# A minibinder against a dinitrogenase iron-molybdenum cofactor biosynthesis protein

The surface covered by the binder was a stretch of β-strand rich in glutamates and aromatic residues, together with a neighbouring loop. It belonged to a dinitrogenase iron-molybdenum cofactor biosynthesis protein from unclassified Methanomassiliicoccales. Every structure here was predicted, and every change in binding was computed from those structures rather than measured.

Target sequence: MVRLLVTAEGPTLDDLVEEDFGHARFLIVVDPETWEFEAHENIKKQTDMGHGIMTAENVARLKPDVVLTGYAGEHGRMKMQDLGIRMIMDEEGTVRDAVNGYIRRHLKK

Starting binder, 67 residues: QRISDELTLVFVRARPLPDGNAELTFAFRDNARPSDIDVVVRSEGFDPDVDAATIMEALREAAARLE

Structure prediction before any mutation:
């Protein structure tokens, strides 16, 4: 079972994919087989770490297999790589659009 | 996402049910207190487009339960 995580502007499948990984407002975990989802507020804390690193750590706590997002800066990309989490960038449209695109490209038979 | 001056929405789960409905779970942060508030609402005729209007209706029901 693949756990997809999409960075999003809001808490539903019809909200837009967040175009800036480090400033994502919600982190939405989606099961592409059942379409069950959980939307989690991306908790922002006062820290010396950059927003990309903070978001990557919040993402890791949710244990996704693949992350779908818009743009991610170098520090966020490097942190995701260090955490061993696959990230697909430059996703556009709604969360539902991104998940459907992933299914078509990677899960269909 | 802030729902009122006192409540911020911090979690939504939508779980499809076998009968075509869904279980919606909302968690809120009470901005005046250090506690989370969970409300479970069953949404009739699950619409995969869970939108702001659906969320706002469920939140009104949740608020009424907290009175």
């Amino acid at each position: 079972m693949v756990r997809l995580l999409v960075t999003a502007e809001g808490p539903t499948l019809d909200d837009l994919v967040e175009e800036d990984f480090g400033h994502a407002r919600f982190l939405i975990v989606v099961d592409p087989e059942t379409w069950e989802f959980e939307a989690h507020e991306n908790i922002k804390k006062q820290t010396d770490m950059g927003h990309g690193i903070m978001t990557a750590e919040n993402v890791a706590r949710l244990k996704p297999d693949v992350v779908l997002t818009g743009y991610a800066g170098e520090h966020g990309r490097m942190k995701m790589q260090d955490l061993g989490i696959r990230m697909i960038m430059d996703e556009e449209g709604t969360v539902r659009d991104a998940v459907n695109g992933y299914i078509r490209r990677h899960l269909k038979k | 996402q802030r729902i009122s001056d006192e409540l911020t929405l911090v979690f939504v789960r939508a779980r499809p049910l076998p009968d075509g409905n869904a279980e919606l779970t909302f968690a809120f942060r009470d901005n005046a207190r250090p506690s989370d508030i969970d409300v479970v609402v069953r949404s009739e005729g699950f619409d995969p487009d869970v939108d702001a209007a659906t969320i706002m209706e469920a939140l009104r029901e949740a608020a009424a339960r907290l009175e």

The binder's first strand ran alongside the target's, with Val10, Val12 and Ala14 forming backbone hydrogen bonds to target Glu41, Ala39 and Phe37, respectively. Each design below carried one mutation and was compared with its parent, the best binder up to that point.

## Design 1: position 11

Putting leucine in place of Phe11 in the binder was predicted to make binding far weaker. The phenylalanine, on the first strand, had rested against target Glu38 and His40, whereas the variant could not be placed reliably on the target. This parent may have depended on the broad, flat ring to settle its strand.

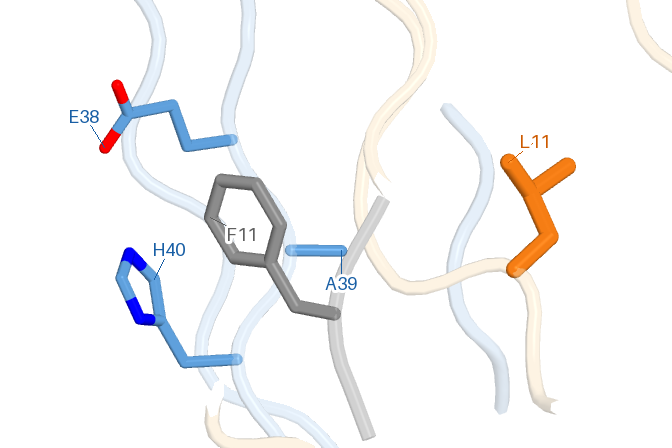
Leucine (orange) in place of Phe11 (gray), with the variant laid onto the parent's pose and target Glu38, Ala39 and His40 in blue. Each close-up shows one of several predicted models, with close polar atoms joined by dashes; only those that persist from model to model count as bonds in the text.

## Design 2: position 55

What tyrosine in place of Ile55 did, basically, was leave predicted binding as it was. From the binder's helix, isoleucine had touched target Thr12, and the larger tyrosine also reached target Pro11. The extra contact brought no evident benefit, so Ile55 stayed.

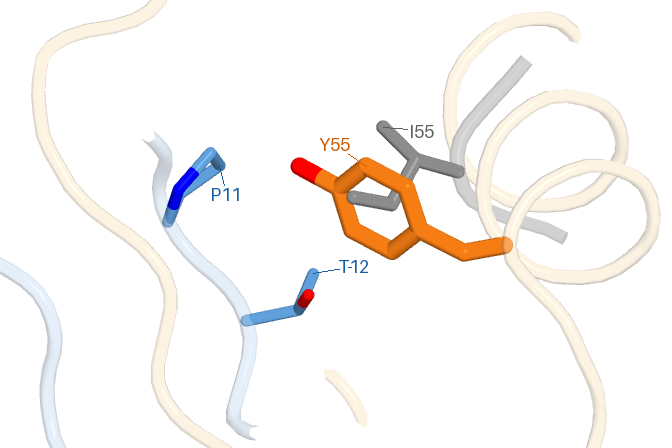
Tyrosine in place of Ile55, beside target Pro11 and Thr12.

## Design 3: position 11

In simulations of the complex, the variant with glutamine in place of Phe11 bound far less favorably than the parent. No dependable binding arrangement emerged. A flexible, polar amide was probably a poor substitute for the ring that had covered target Glu38 and His40.

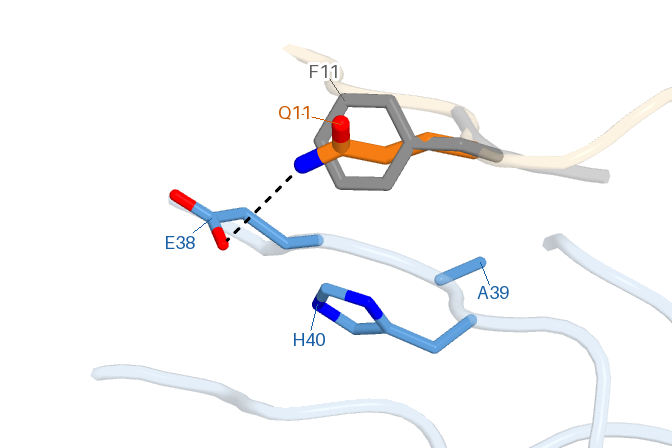
Glutamine in place of Phe11, with target Glu38, Ala39 and His40.

## Design 4: position 1

Methionine in place of Gln1: a better binder, by prediction. At the binder's N-terminus, glutamine had lain against target Phe26 alone, while methionine met both Phe26 and Pro11. A flexible, nonpolar chain plausibly suited this hydrophobic patch. The design became the parent.

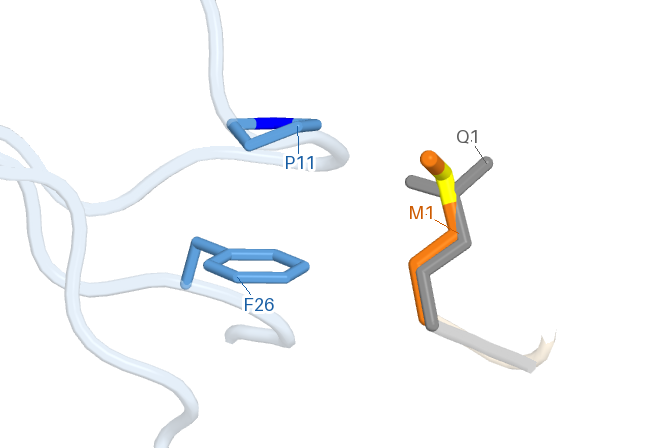
Methionine in place of Gln1, near target Pro11 and Phe26.

## Design 5: position 9

With alanine in place of Leu9, affinity was estimated to be far lower than the parent's. Leucine had extended from the first strand to target Pro11, and without it the model found no convincing placement for the binder. A methyl group was likely too short to reach the proline ring.

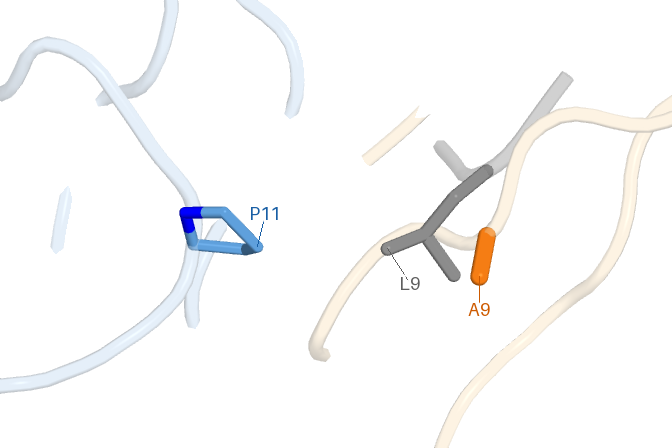
Alanine in place of Leu9, with the variant laid onto the parent's pose beside target Pro11.

## Design 6: position 29

For asparagine in place of Arg29, the model expected binding to fall sharply. Arginine had reached from the binder's second strand to form a salt bridge with target Glu41, but the short, neutral asparagine made no lasting contact. Binder Asp51 also came close to the like-charged target Asp14, which may have added to the cost.

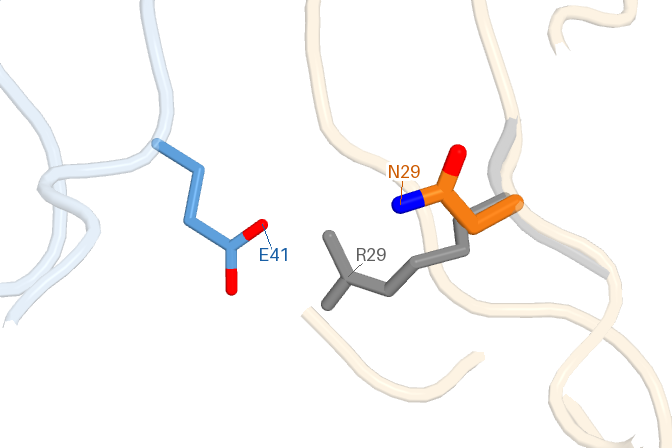
Asparagine in place of Arg29, with target Glu41.

## Design 7: position 15

Introducing glycine in place of Arg15 was expected to make binding weaker. This first-strand arginine had lain along target Glu36 and paired with its charge. Glycine only grazed that glutamate, and binder Pro16 lost its contact with it too. Glycine's flexibility may also have loosened this end of the strand.

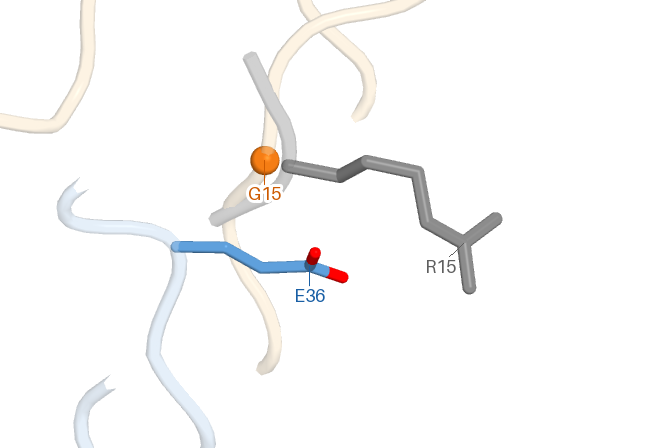
Glycine in place of Arg15, next to target Glu36.

## Design 8: position 14

What methionine in place of Ala14 did was greatly boost modelled binding. Both residues hydrogen-bonded through the backbone to target Phe37 and sat against it, so no new partner explained the gain. The longer, sulfur-containing side chain may have covered the aromatic ring more fully. This design, carrying Met1 and Met14, became the parent.

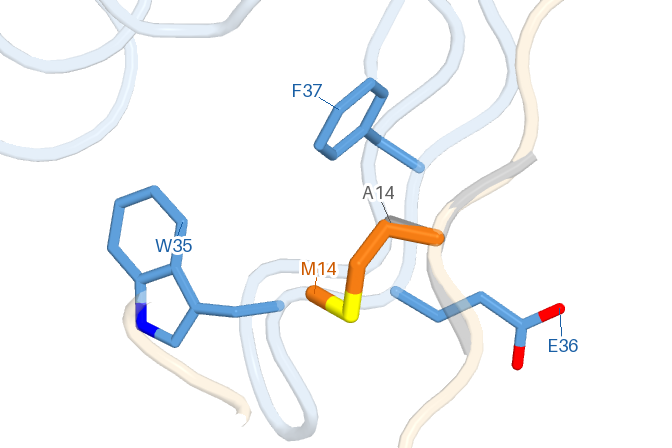
Methionine in place of Ala14, alongside target Trp35, Glu36 and Phe37.

## Design 9: position 9

In the simulated complex, the variant with isoleucine in place of Leu9 bound much less favorably than the parent. Isoleucine gave up leucine's contact with target Pro11 and merely brushed Phe26 and Glu41. A new contact between binder Val12 and target Phe37 did not compensate. Since the two side chains are isomers, shape seemed to matter here as well as hydrophobicity.

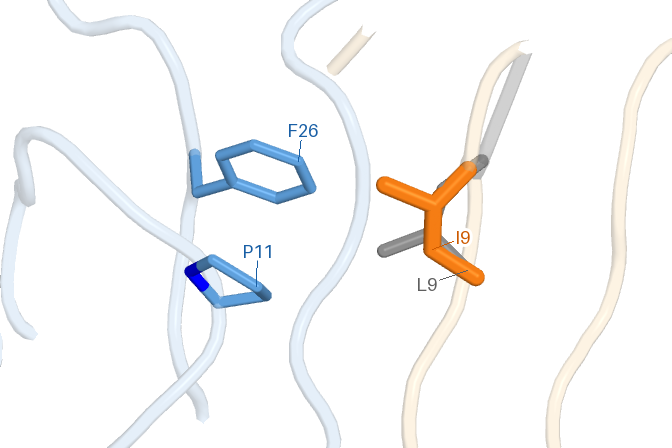
Isoleucine in place of Leu9, with target Pro11 and Phe26.

## Design 10: position 11

Tryptophan in place of Phe11: a far worse binder in the model. The larger ring still lay against target Glu38 and His40, and binder Arg13 gained contact with target Glu36. However, binder Met1 left target Pro11 and Phe26, and binder Leu9 also left Pro11. Accommodating the indole may have shifted the binder off that hydrophobic patch.

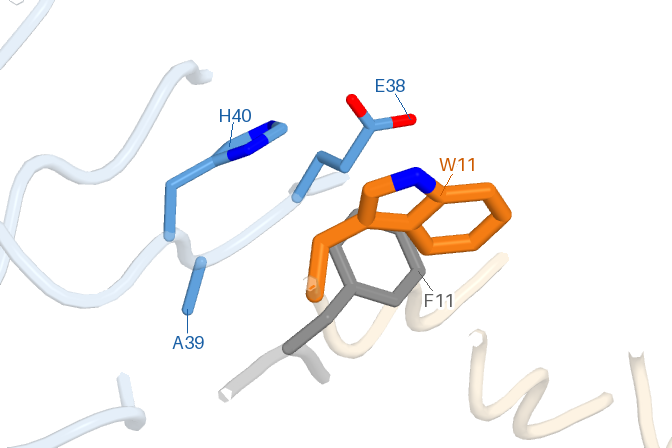
Tryptophan in place of Phe11, beside target Glu38, Ala39 and His40.

## Design 11: position 13

The affinity of the variant with glutamine in place of Arg13 was estimated to be close to the parent's. This first-strand position lost its salt bridge to target Glu38, but glutamine still leaned on that residue and hydrogen-bonded to both it and target Glu36. Neutral hydrogen bonds apparently stood in for the charge pair. Arg13 was retained.

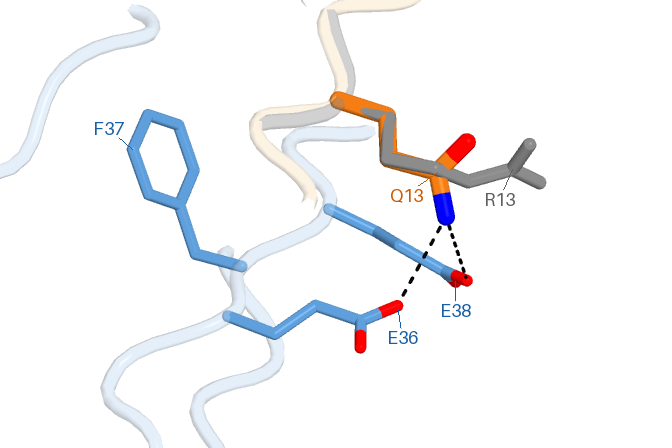
Glutamine in place of Arg13, with target Glu36, Phe37 and Glu38.

## Design 12: position 11

For leucine in place of Phe11, now in the parent carrying Met1 and Met14, the model expected binding to hold. Leucine kept contact with target His40 but not Glu38, while binder Met1 traded its contact with target Pro11 for a backbone hydrogen bond to Glu41. The same mutation had been very costly in design 1, so the methionines may have anchored the strand well enough to tolerate a smaller hydrophobic residue. Phe11 stayed.

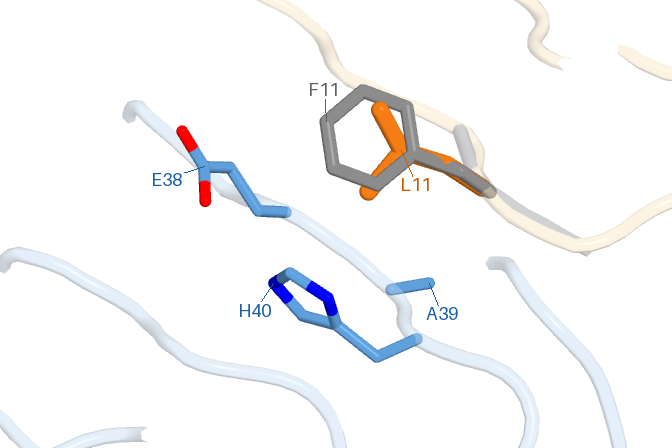
Leucine in place of Phe11, near target Glu38, Ala39 and His40.

## Design 13: position 29

Putting methionine in place of Arg29 was predicted to weaken binding greatly. The salt bridge to target Glu41 disappeared, and binder Met1 and Leu9 came away from the hydrophobic patch. Gains elsewhere, binder Arg13 against target Glu36 and a salt bridge from binder Asp49 to target Arg96, did not make up for this. Taken with asparagine, the result suggested that this position needed charge and that length alone was insufficient.

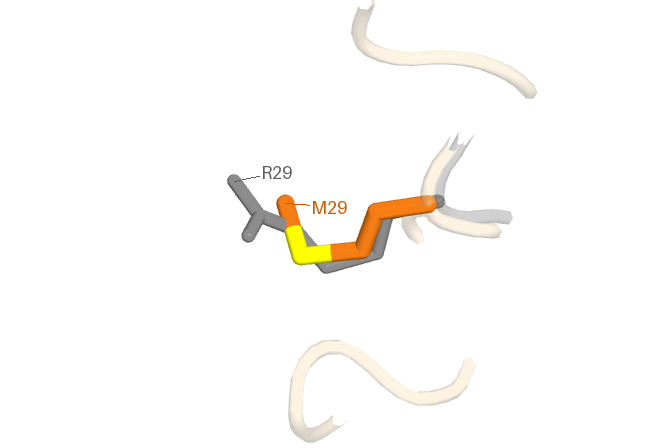
Methionine in place of Arg29, with the parent laid onto the new pose and no target residue close enough to draw.

## Design 14: position 8

What asparagine in place of Thr8 did was reduce computed binding. Threonine had only skimmed target Glu41, and asparagine had no persistent partner, so the contacts explained little. The β-branched threonine generally favors strand structure and may have helped hold the binder's first strand in shape.

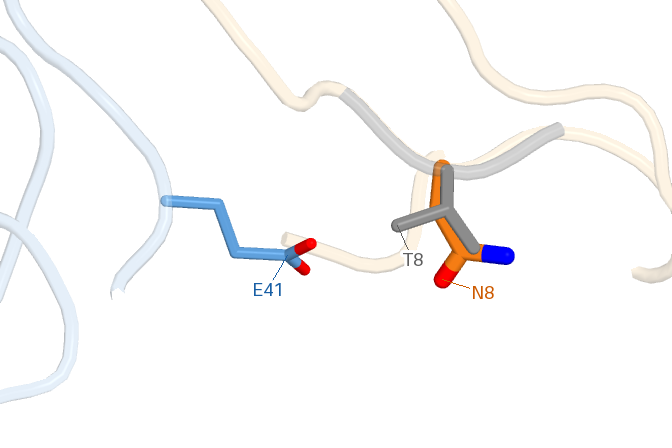
Asparagine in place of Thr8, with target Glu41.

## Design 15: position 1

In simulations, the variant with tyrosine in place of Met1 bound far less favorably than the parent. Tyrosine touched target Phe26 but, like the original glutamine, missed Pro11. Its rigid ring was perhaps unable to follow the contour of the patch as methionine had.

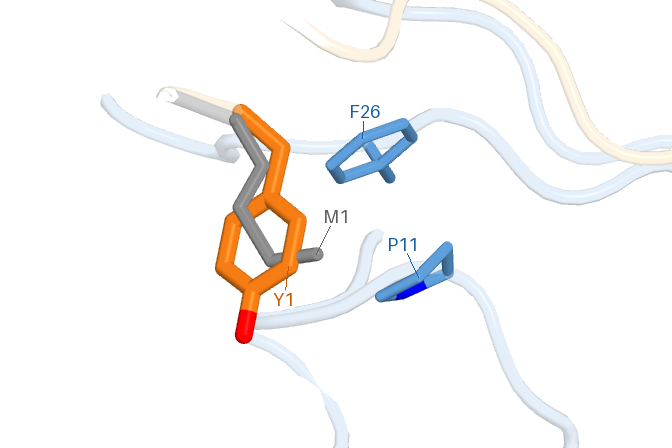
Tyrosine in place of Met1, beside target Pro11 and Phe26.

## Design 16: position 52

Glycine in place of Ala52: a better binder, according to the model. This helix position kept its backbone hydrogen bond to target Asp14 and lost its contact with target Thr12, which did not account for the improvement. Removing the methyl group may have let the helix settle more comfortably against the target's loop. The design became the parent.

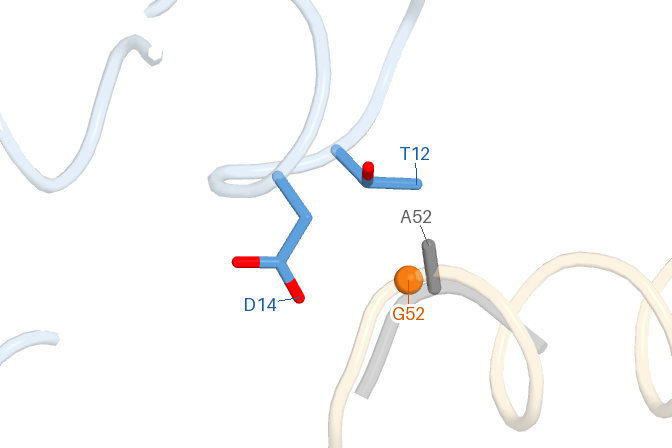
Glycine in place of Ala52, near target Thr12 and Asp14.

## Design 17: position 44

With aspartate in place of Glu44, estimated affinity remained close to the parent's. Neither residue, on the binder's third strand, made sustained contact with the target. Shortening the side chain while keeping its charge presumably left the interface undisturbed, and Glu44 was kept.

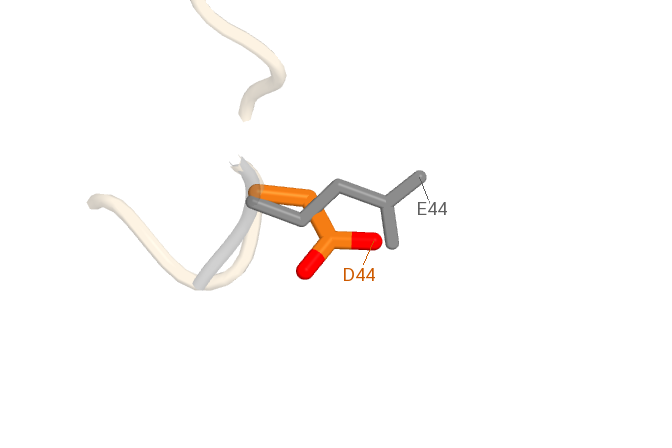
Aspartate in place of Glu44, with no target residue near enough to show.

## The best design and what the target wants

Design 16 was the best overall, with predicted binding far better than that of the starting binder. It carried methionine in place of Gln1, methionine in place of Ala14 and glycine in place of Ala52, and its interface was modelled with confidence.

Final sequence: MRISDELTLVFVRMRPLPDGNAELTFAFRDNARPSDIDVVVRSEGFDPDVDGATIMEALREAAARLE

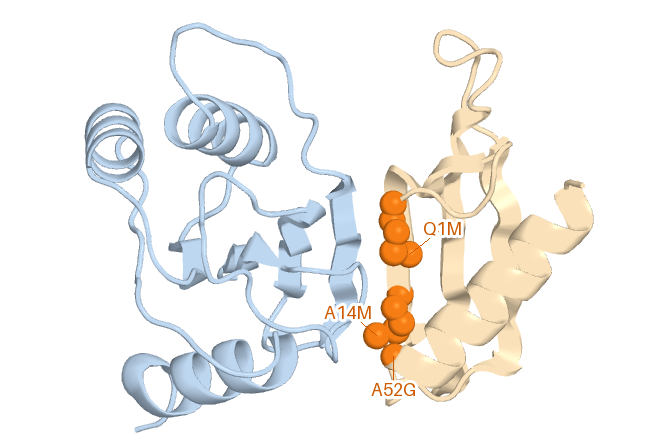
The whole final complex, with the target pale blue, the binder pale orange and the side chains that differ from the start as orange spheres.

The predictions favored a binder strand paired with the target's through the backbone at binder positions 10, 12 and 14, with well-fitted nonpolar side chains near each end. Methionine at 14 suited target Phe37, while methionine at 1 and leucine at 9 together covered the patch formed by target Pro11 and Phe26. Phenylalanine was the safest choice at binder position 11, where leucine was tolerated only in the parent with both methionines.

Among charged residues, the model favored arginine at 29, facing target Glu41. It also preferred arginine to glycine at 15, although in the final complex that arginine touched target Glu36 without a salt bridge. Position 13 accepted a neutral hydrogen-bond donor. On the binder's helix, glycine was preferred to alanine at 52, with nearby Ile55 and Met56 resting against target Thr12.

The predictions argued against neutral replacements at 29, tryptophan or glutamine at 11, tyrosine at 1, a shortened or β-branched side chain at 9, and asparagine at 8.